Nanobody substitutions against an Actinomycetes DUF1330 protein

The target was a DUF1330 domain-containing protein from Actinomycetes: MTVRLCALLWPHDGKDTELRRYEDAVLPLLTEHGGTLVARETVTRTSPDDPLEIHVLEFRDQAGLDGYLTDPRRLALEDDRVRAIARSQVLRLRA

The starting nanobody, numbered sequentially along its chain, was: QVQLQESGGGLVQAGGSLRLSCAASGNIDSLLGLGWYRQAPGKEREFVAAIFWNGVIHYADSVKGRFTISRDNAKNTVYLQMNSLKPEDTAVYYCASTENGYWGQGTQVTVSS

Predicted starting complex, target first:
Amino acid sequence: MTVRLCALLWPHDGKDTELRRYEDAVLPLLTEHGGTLVARETVTRTSPDDPLEIHVLEFRDQAGLDGYLTDPRRLALEDDRVRAIARSQVLRLRA
Amino acid sequence: QVQLQESGGGLVQAGGSLRLSCAASGNIDSLLGLGWYRQAPGKEREFVAAIFWNGVIHYADSVKGRFTISRDNAKNTVYLQMNSLKPEDTAVYYCASTENGYWGQGTQVTVSS
């Protein structure tokens, strides 16, 4: 069953570049897990309540999403993720 | 709409042990894993350990061999067993979802020398 997601990402104050760098490093791993980056949008933020980035991701199945999230290369960057990204929200989308 | 509640923090002597618990409630089927993070005064938050529902477990190098993360599926609870505690482990410990941005309120761990 295809899994389709929208991820909203908020950086820590002053950490926009670090968020982009982290995402630049991990998003290429998607294809190794049957995943596709459908869209990666940068928000024209008018307040801190707006996310910096919005990603639409699609995986062939749940096992692909699980594999991406637990890829050792991604897990090696967990401190980078936590230091750059203050908040995230993940929405399941209709396929 | 996931609620995470930590418990088990406290004051302990160096070399001692504590067991932290994170109870998850609400729409827990949306979770793909839970992790522990910590923040000491004046320092950035750092990763401690995570357990994913596919069975993968990951530890920060600073805690490997001393801390063990585990899950009790029947109680929707994740535990962090902390052994051989050191003063540098002193921090507020937070439970958080690995993807969804849900965070607990934190529980204080203080390790006295």

All structures and binding outcomes here were predicted from modeled interfaces, and none was measured.

The first step, N100L in CDR3, left predicted binding about the same. The binder's N100 had only grazed target S88, Q89 and V90, whereas leucine rested against V90. That hydrophobic contact brought no clear benefit, so the starting sequence remained the working design.

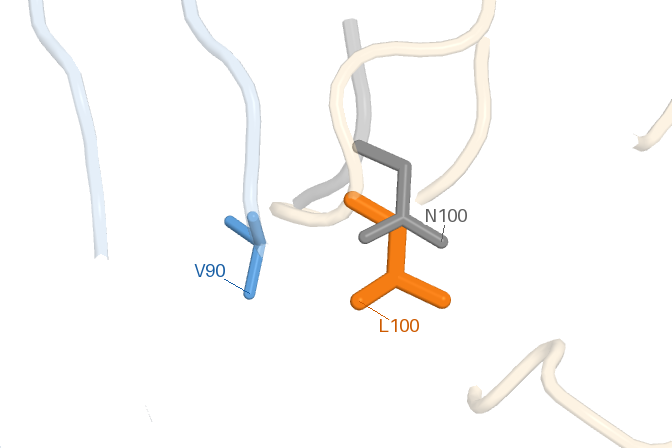
N100L beside target V90, with the old side chain in gray, the new one in orange and target residues in blue. Throughout, dashed lines are the polar contacts of just the one model drawn; the text goes by what most predictions agree on, which may be fewer bonds.

With F52I in CDR2, the nanobody was predicted to bind far worse. The phenylalanine had lain against T70 and L75 on a helical part of the target, and the isoleucine variant could not be placed reliably. A smaller, branched side chain probably could not cover the same surface, and F52 was kept.

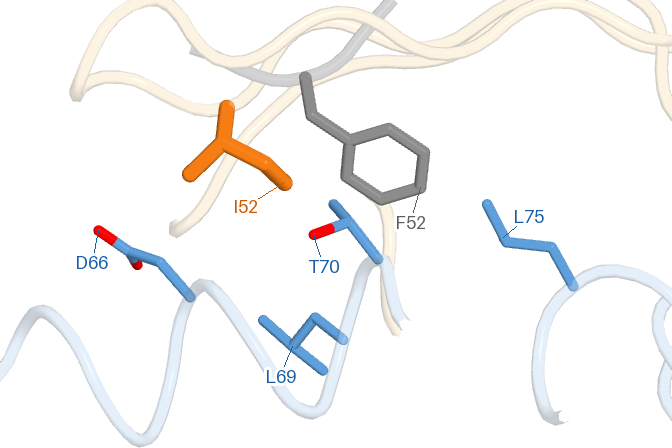
F52I with target D66, L69, T70 and L75.

T98V+E99D in CDR3 gave a predicted gain. The binder's T98 had scarcely reached target R81, while V98 made a backbone hydrogen bond to it. At binder position 99, the shorter aspartate kept the backbone hydrogen bond to target S88 but gave up contact with L69. The loop may have settled more favorably, though neither substitution could be credited alone. Both entered the working design.

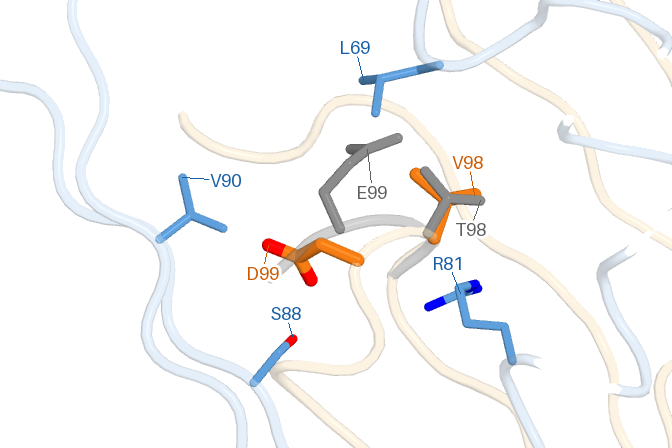
T98V+E99D with target L69, R81, S88 and V90.

F52S was expected to make a far weaker binder. In the working design the ring now touched target L69 as well as T70 and L75, and with serine no dependable bound arrangement emerged. A small polar group presumably left the two target leucines without a hydrophobic partner. The substitution was dropped.

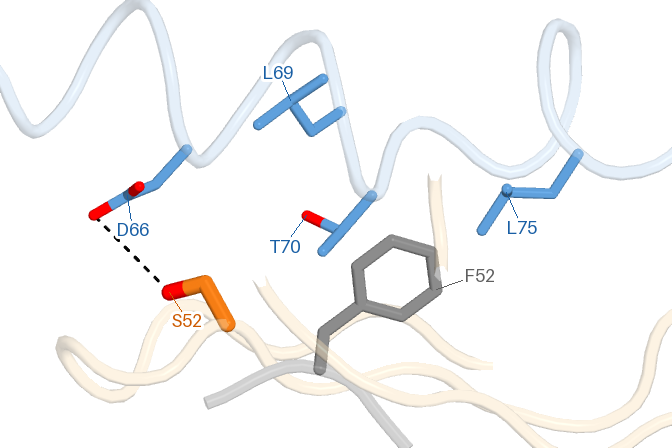
F52S with target D66, L69, T70 and L75.

H58I, also in CDR2, produced a large predicted loss and was set aside. Histidine had both leaned on target L75 and hydrogen-bonded to its backbone. An isoleucine side chain cannot form that bond, which may explain the result, although the variant's placement was too uncertain to show new contacts.

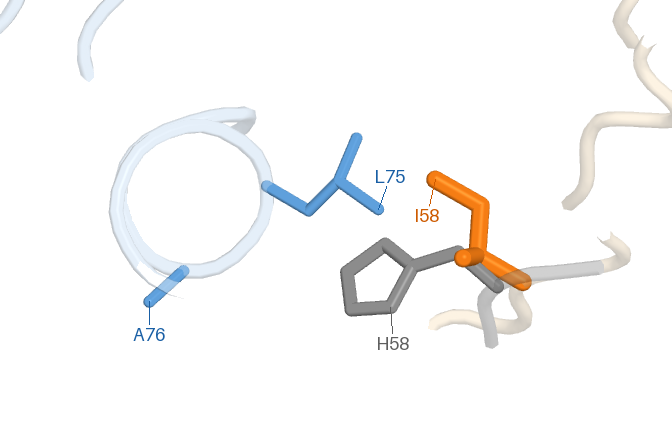
H58I with target L75 and A76.

N54S+V98L underperformed the working design in silico by a wide margin. In CDR2, N54 had contacted target D66 and hydrogen-bonded to T70, but serine only brushed D66. In CDR3, L98 lost the backbone hydrogen bond to target R81, and the binder's N100 lost its own bond to that arginine. With both loops disturbed, the loss could not be assigned to one substitution, and neither was kept.

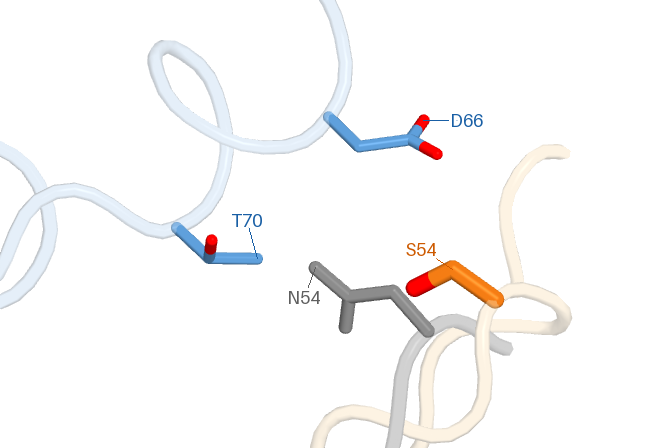
N54S with target D66 and T70.

After L32F in CDR1, predicted binding was stronger. Leucine had rested only on target L69, whereas phenylalanine spanned the helix residues L65 and L69 and the strand residue V90. The larger ring appeared to fill this hydrophobic patch more completely. F32 joined the working design.

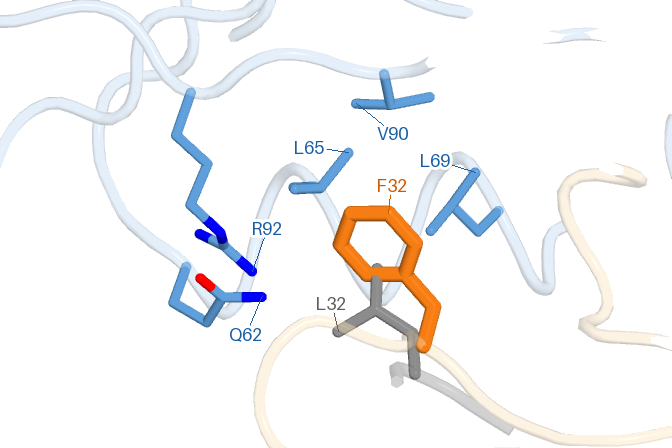
L32F with target Q62, L65, L69, V90 and R92.

The V98A variant was predicted to bind worse. Alanine preserved the backbone hydrogen bond to target R81, but the binder's F52 lost contact with target L69. The valine side chain may therefore have acted indirectly, by supporting the shape of the binding surface. V98 stayed.

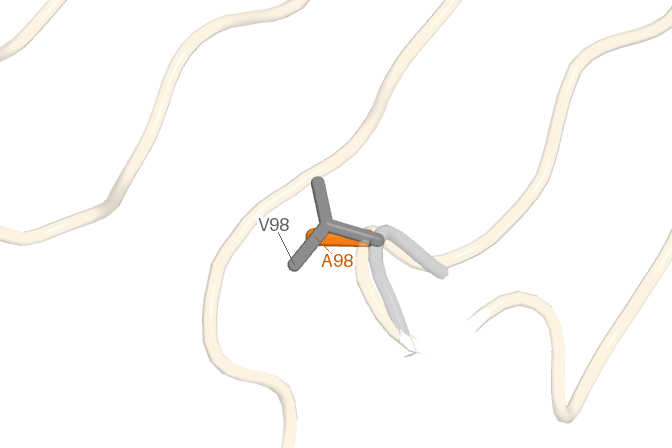
V98A, with no target residue near enough to be drawn.

S30N in CDR1 made no appreciable difference to predicted binding. Serine had lain just within reach of target R92, and the asparagine variant formed a backbone hydrogen bond to it. Such a bond may do little more than replace one with water. The working design kept S30.

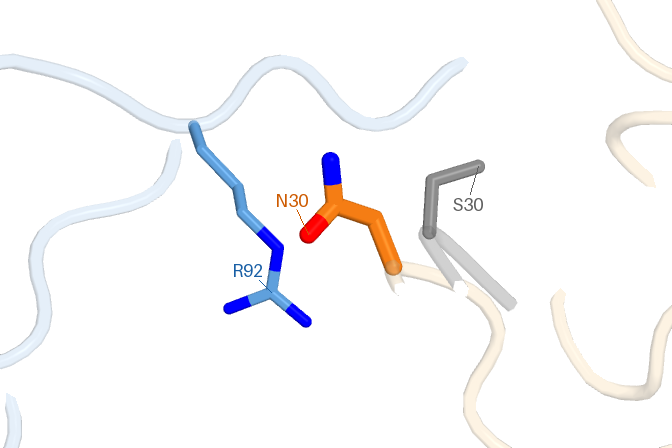
S30N with target R92.

N100H performed about as well as the working design in silico. Asparagine had hydrogen-bonded to target R81 and the backbone of I85. Histidine instead bonded to target E78 and R81 and lay against R81 and V82, while the binder's F32 lost contact with target V90. These changes may have offset one another, and the substitution was not adopted.

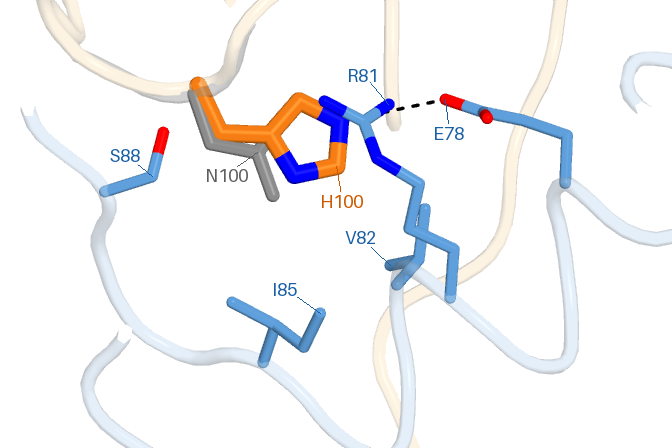
N100H with target E78, R81, V82, I85 and S88.

V98I led to weaker predicted binding. The backbone hydrogen bond to target R81 persisted, and the contacts did not explain the loss. Taken with the alanine result, it suggested a narrow size preference at binder position 98, where valine was retained.

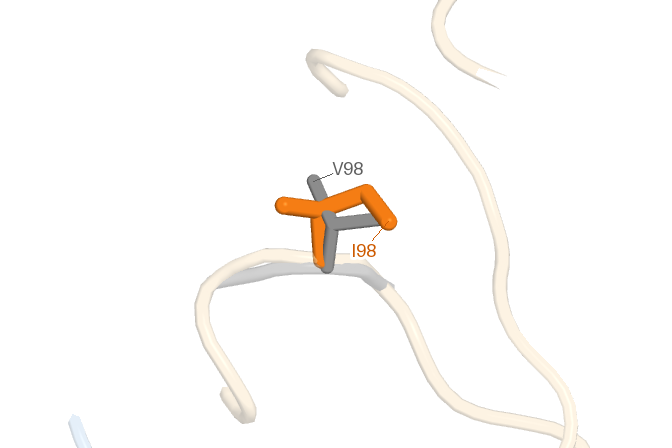
V98I, with no target residue close enough to appear.

F32I was predicted to bind far worse and was discarded. Of the ring's partners on the target, L65, L69 and V90, isoleucine held only L69. The binder's F52 also parted from target L69, and its N54 from target D66. Like the original leucine, isoleucine seemed too small to span the patch, and its branching near the backbone may have worsened the fit.

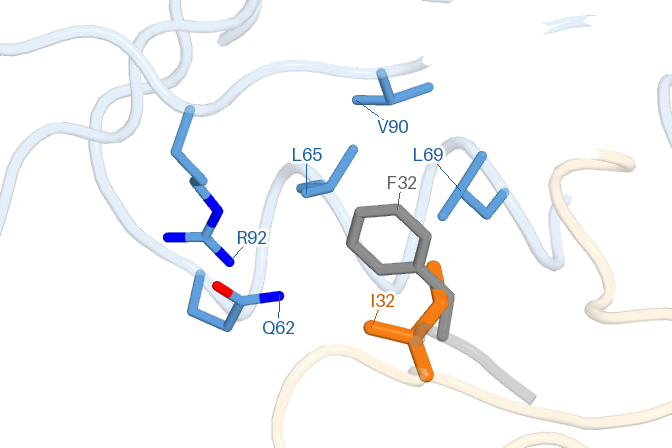
F32I with target Q62, L65, L69, V90 and R92.

N100G was expected to give a stronger binder. The asparagine's hydrogen bonds to target R81 and I85 gave way to a backbone-to-backbone bond with S88, and the binder's framework R45 gained a bond to the backbone of target A86. Glycine plausibly let CDR3 lie closer along the target strand. The predicted gain came although binder F32 lost contact with target V90, binder N54 lost contact with target D66, and binder Y37 lost its hydrogen bond to target E78. G100 was carried forward.

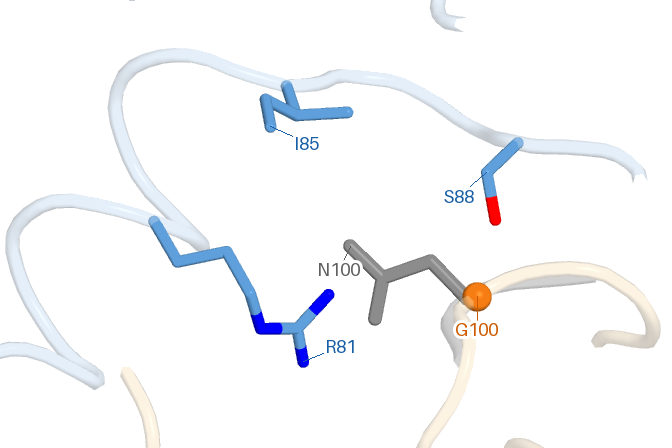
N100G with target R81, I85 and S88.

Predicted binding was far weaker with F52V. Valine reached target T70 but neither L69 nor L75. The binder's N54 lost its hydrogen bond to target T70, and its R45 came away from target V82 and A86. Binder Y37 gained a bond to target R81 and binder N54 regained target D66, while binder E46 came near the like-charged target D79. As with isoleucine and serine, the missing ring was the likely cause, and F52 remained.

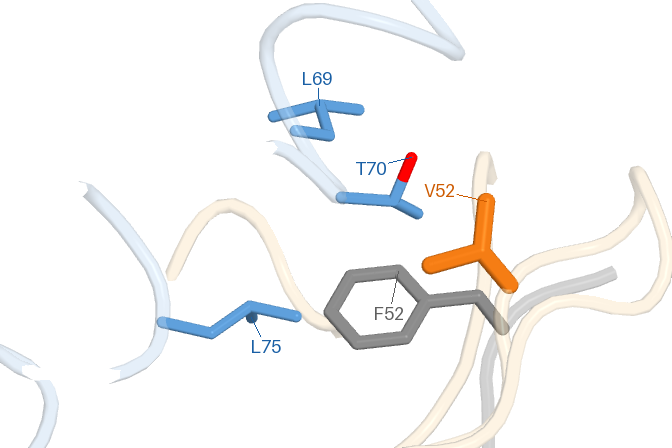
F52V with target L69, T70 and L75.

D99P brought a predicted loss. Aspartate had touched target V90 and made a backbone hydrogen bond to S88, whereas proline sat against L69. With its constrained backbone and no amide hydrogen, proline probably suited the strand poorly. The binder also lost the E44 salt bridge to target K15, the R45 bond to target A86 and the F52 contact with target L69. New hydrogen bonds from binder Y37 to target E78 and R81 did not appear to compensate, and D99 was kept.

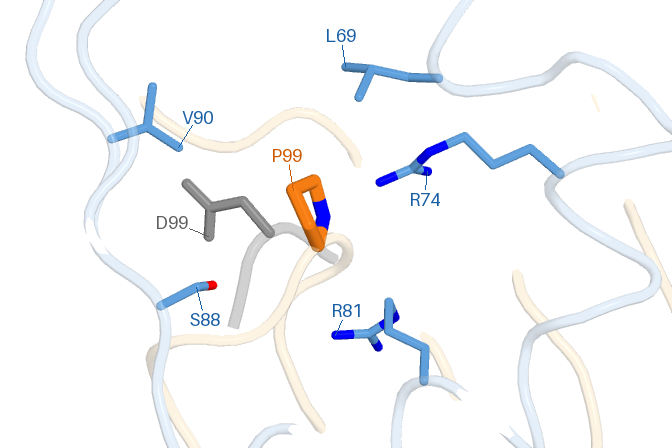
D99P with target L69, R74, R81, S88 and V90.

G100I+G101S left predicted binding essentially unchanged. Isoleucine kept the backbone pairing with target S88, so that bond did not require glycine, and it added contact with I85 and R87. The binder's S101, like the glycine before it, hardly met the target. Hydrogen bonds from binder R45 to target A86 and from binder N54 to target T70 disappeared, and binder E46 approached target D79, perhaps canceling any benefit. Neither substitution was taken up.

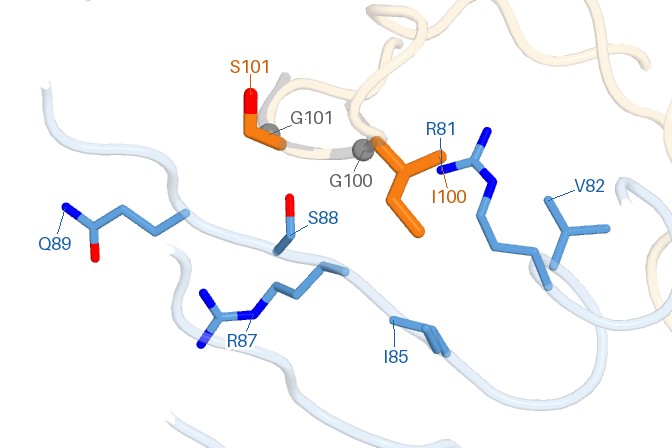
G100I+G101S with target R81, V82, I85, R87, S88 and Q89.

The best design overall carried L32F+T98V+E99D+N100G and was predicted to bind far better than the start, with a confidently modeled interface: QVQLQESGGGLVQAGGSLRLSCAASGNIDSLFGLGWYRQAPGKEREFVAAIFWNGVIHYADSVKGRFTISRDNAKNTVYLQMNSLKPEDTAVYYCASVDGGYWGQGTQVTVSS

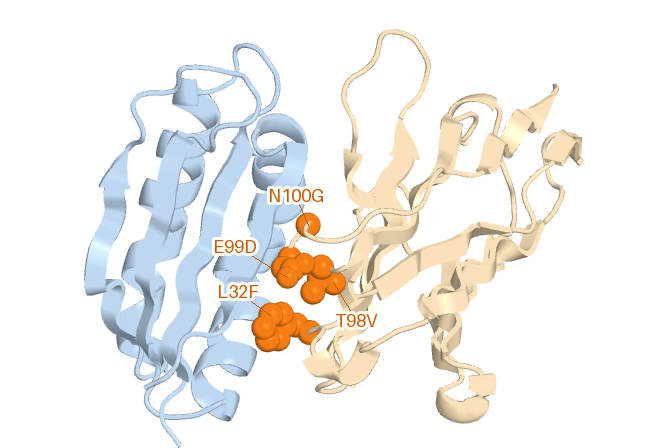
The whole final complex, with the target in pale blue, the binder in pale orange and side chains that differ from the start as orange spheres.

The predictions favored aromatic side chains against the target's helical leucines, with binder F32 on target L65 and L69 and binder F52 across target L69, T70 and L75. Beside these they favored polar partners: binder H58 bonding to the backbone of target L75 and, less certainly because it was never changed alone, binder N54 bonding to target T70. The binder's framework also took part, though it was never varied. Its Y37 and R45 met target V82, its F47 met target E78 and D79, and its E44 formed salt bridges with target K15 and R83.

In CDR3, the predictions favored valine at 98 and a backbone at 99 and 100 able to hydrogen-bond with target S88. Glycine served well at 100, although that position tolerated larger residues. The choices to avoid, by these predictions, were smaller nonaromatic side chains at binder positions 32 and 52, isoleucine at 58, alanine or isoleucine at 98, the N54S+V98L pair and proline at 99.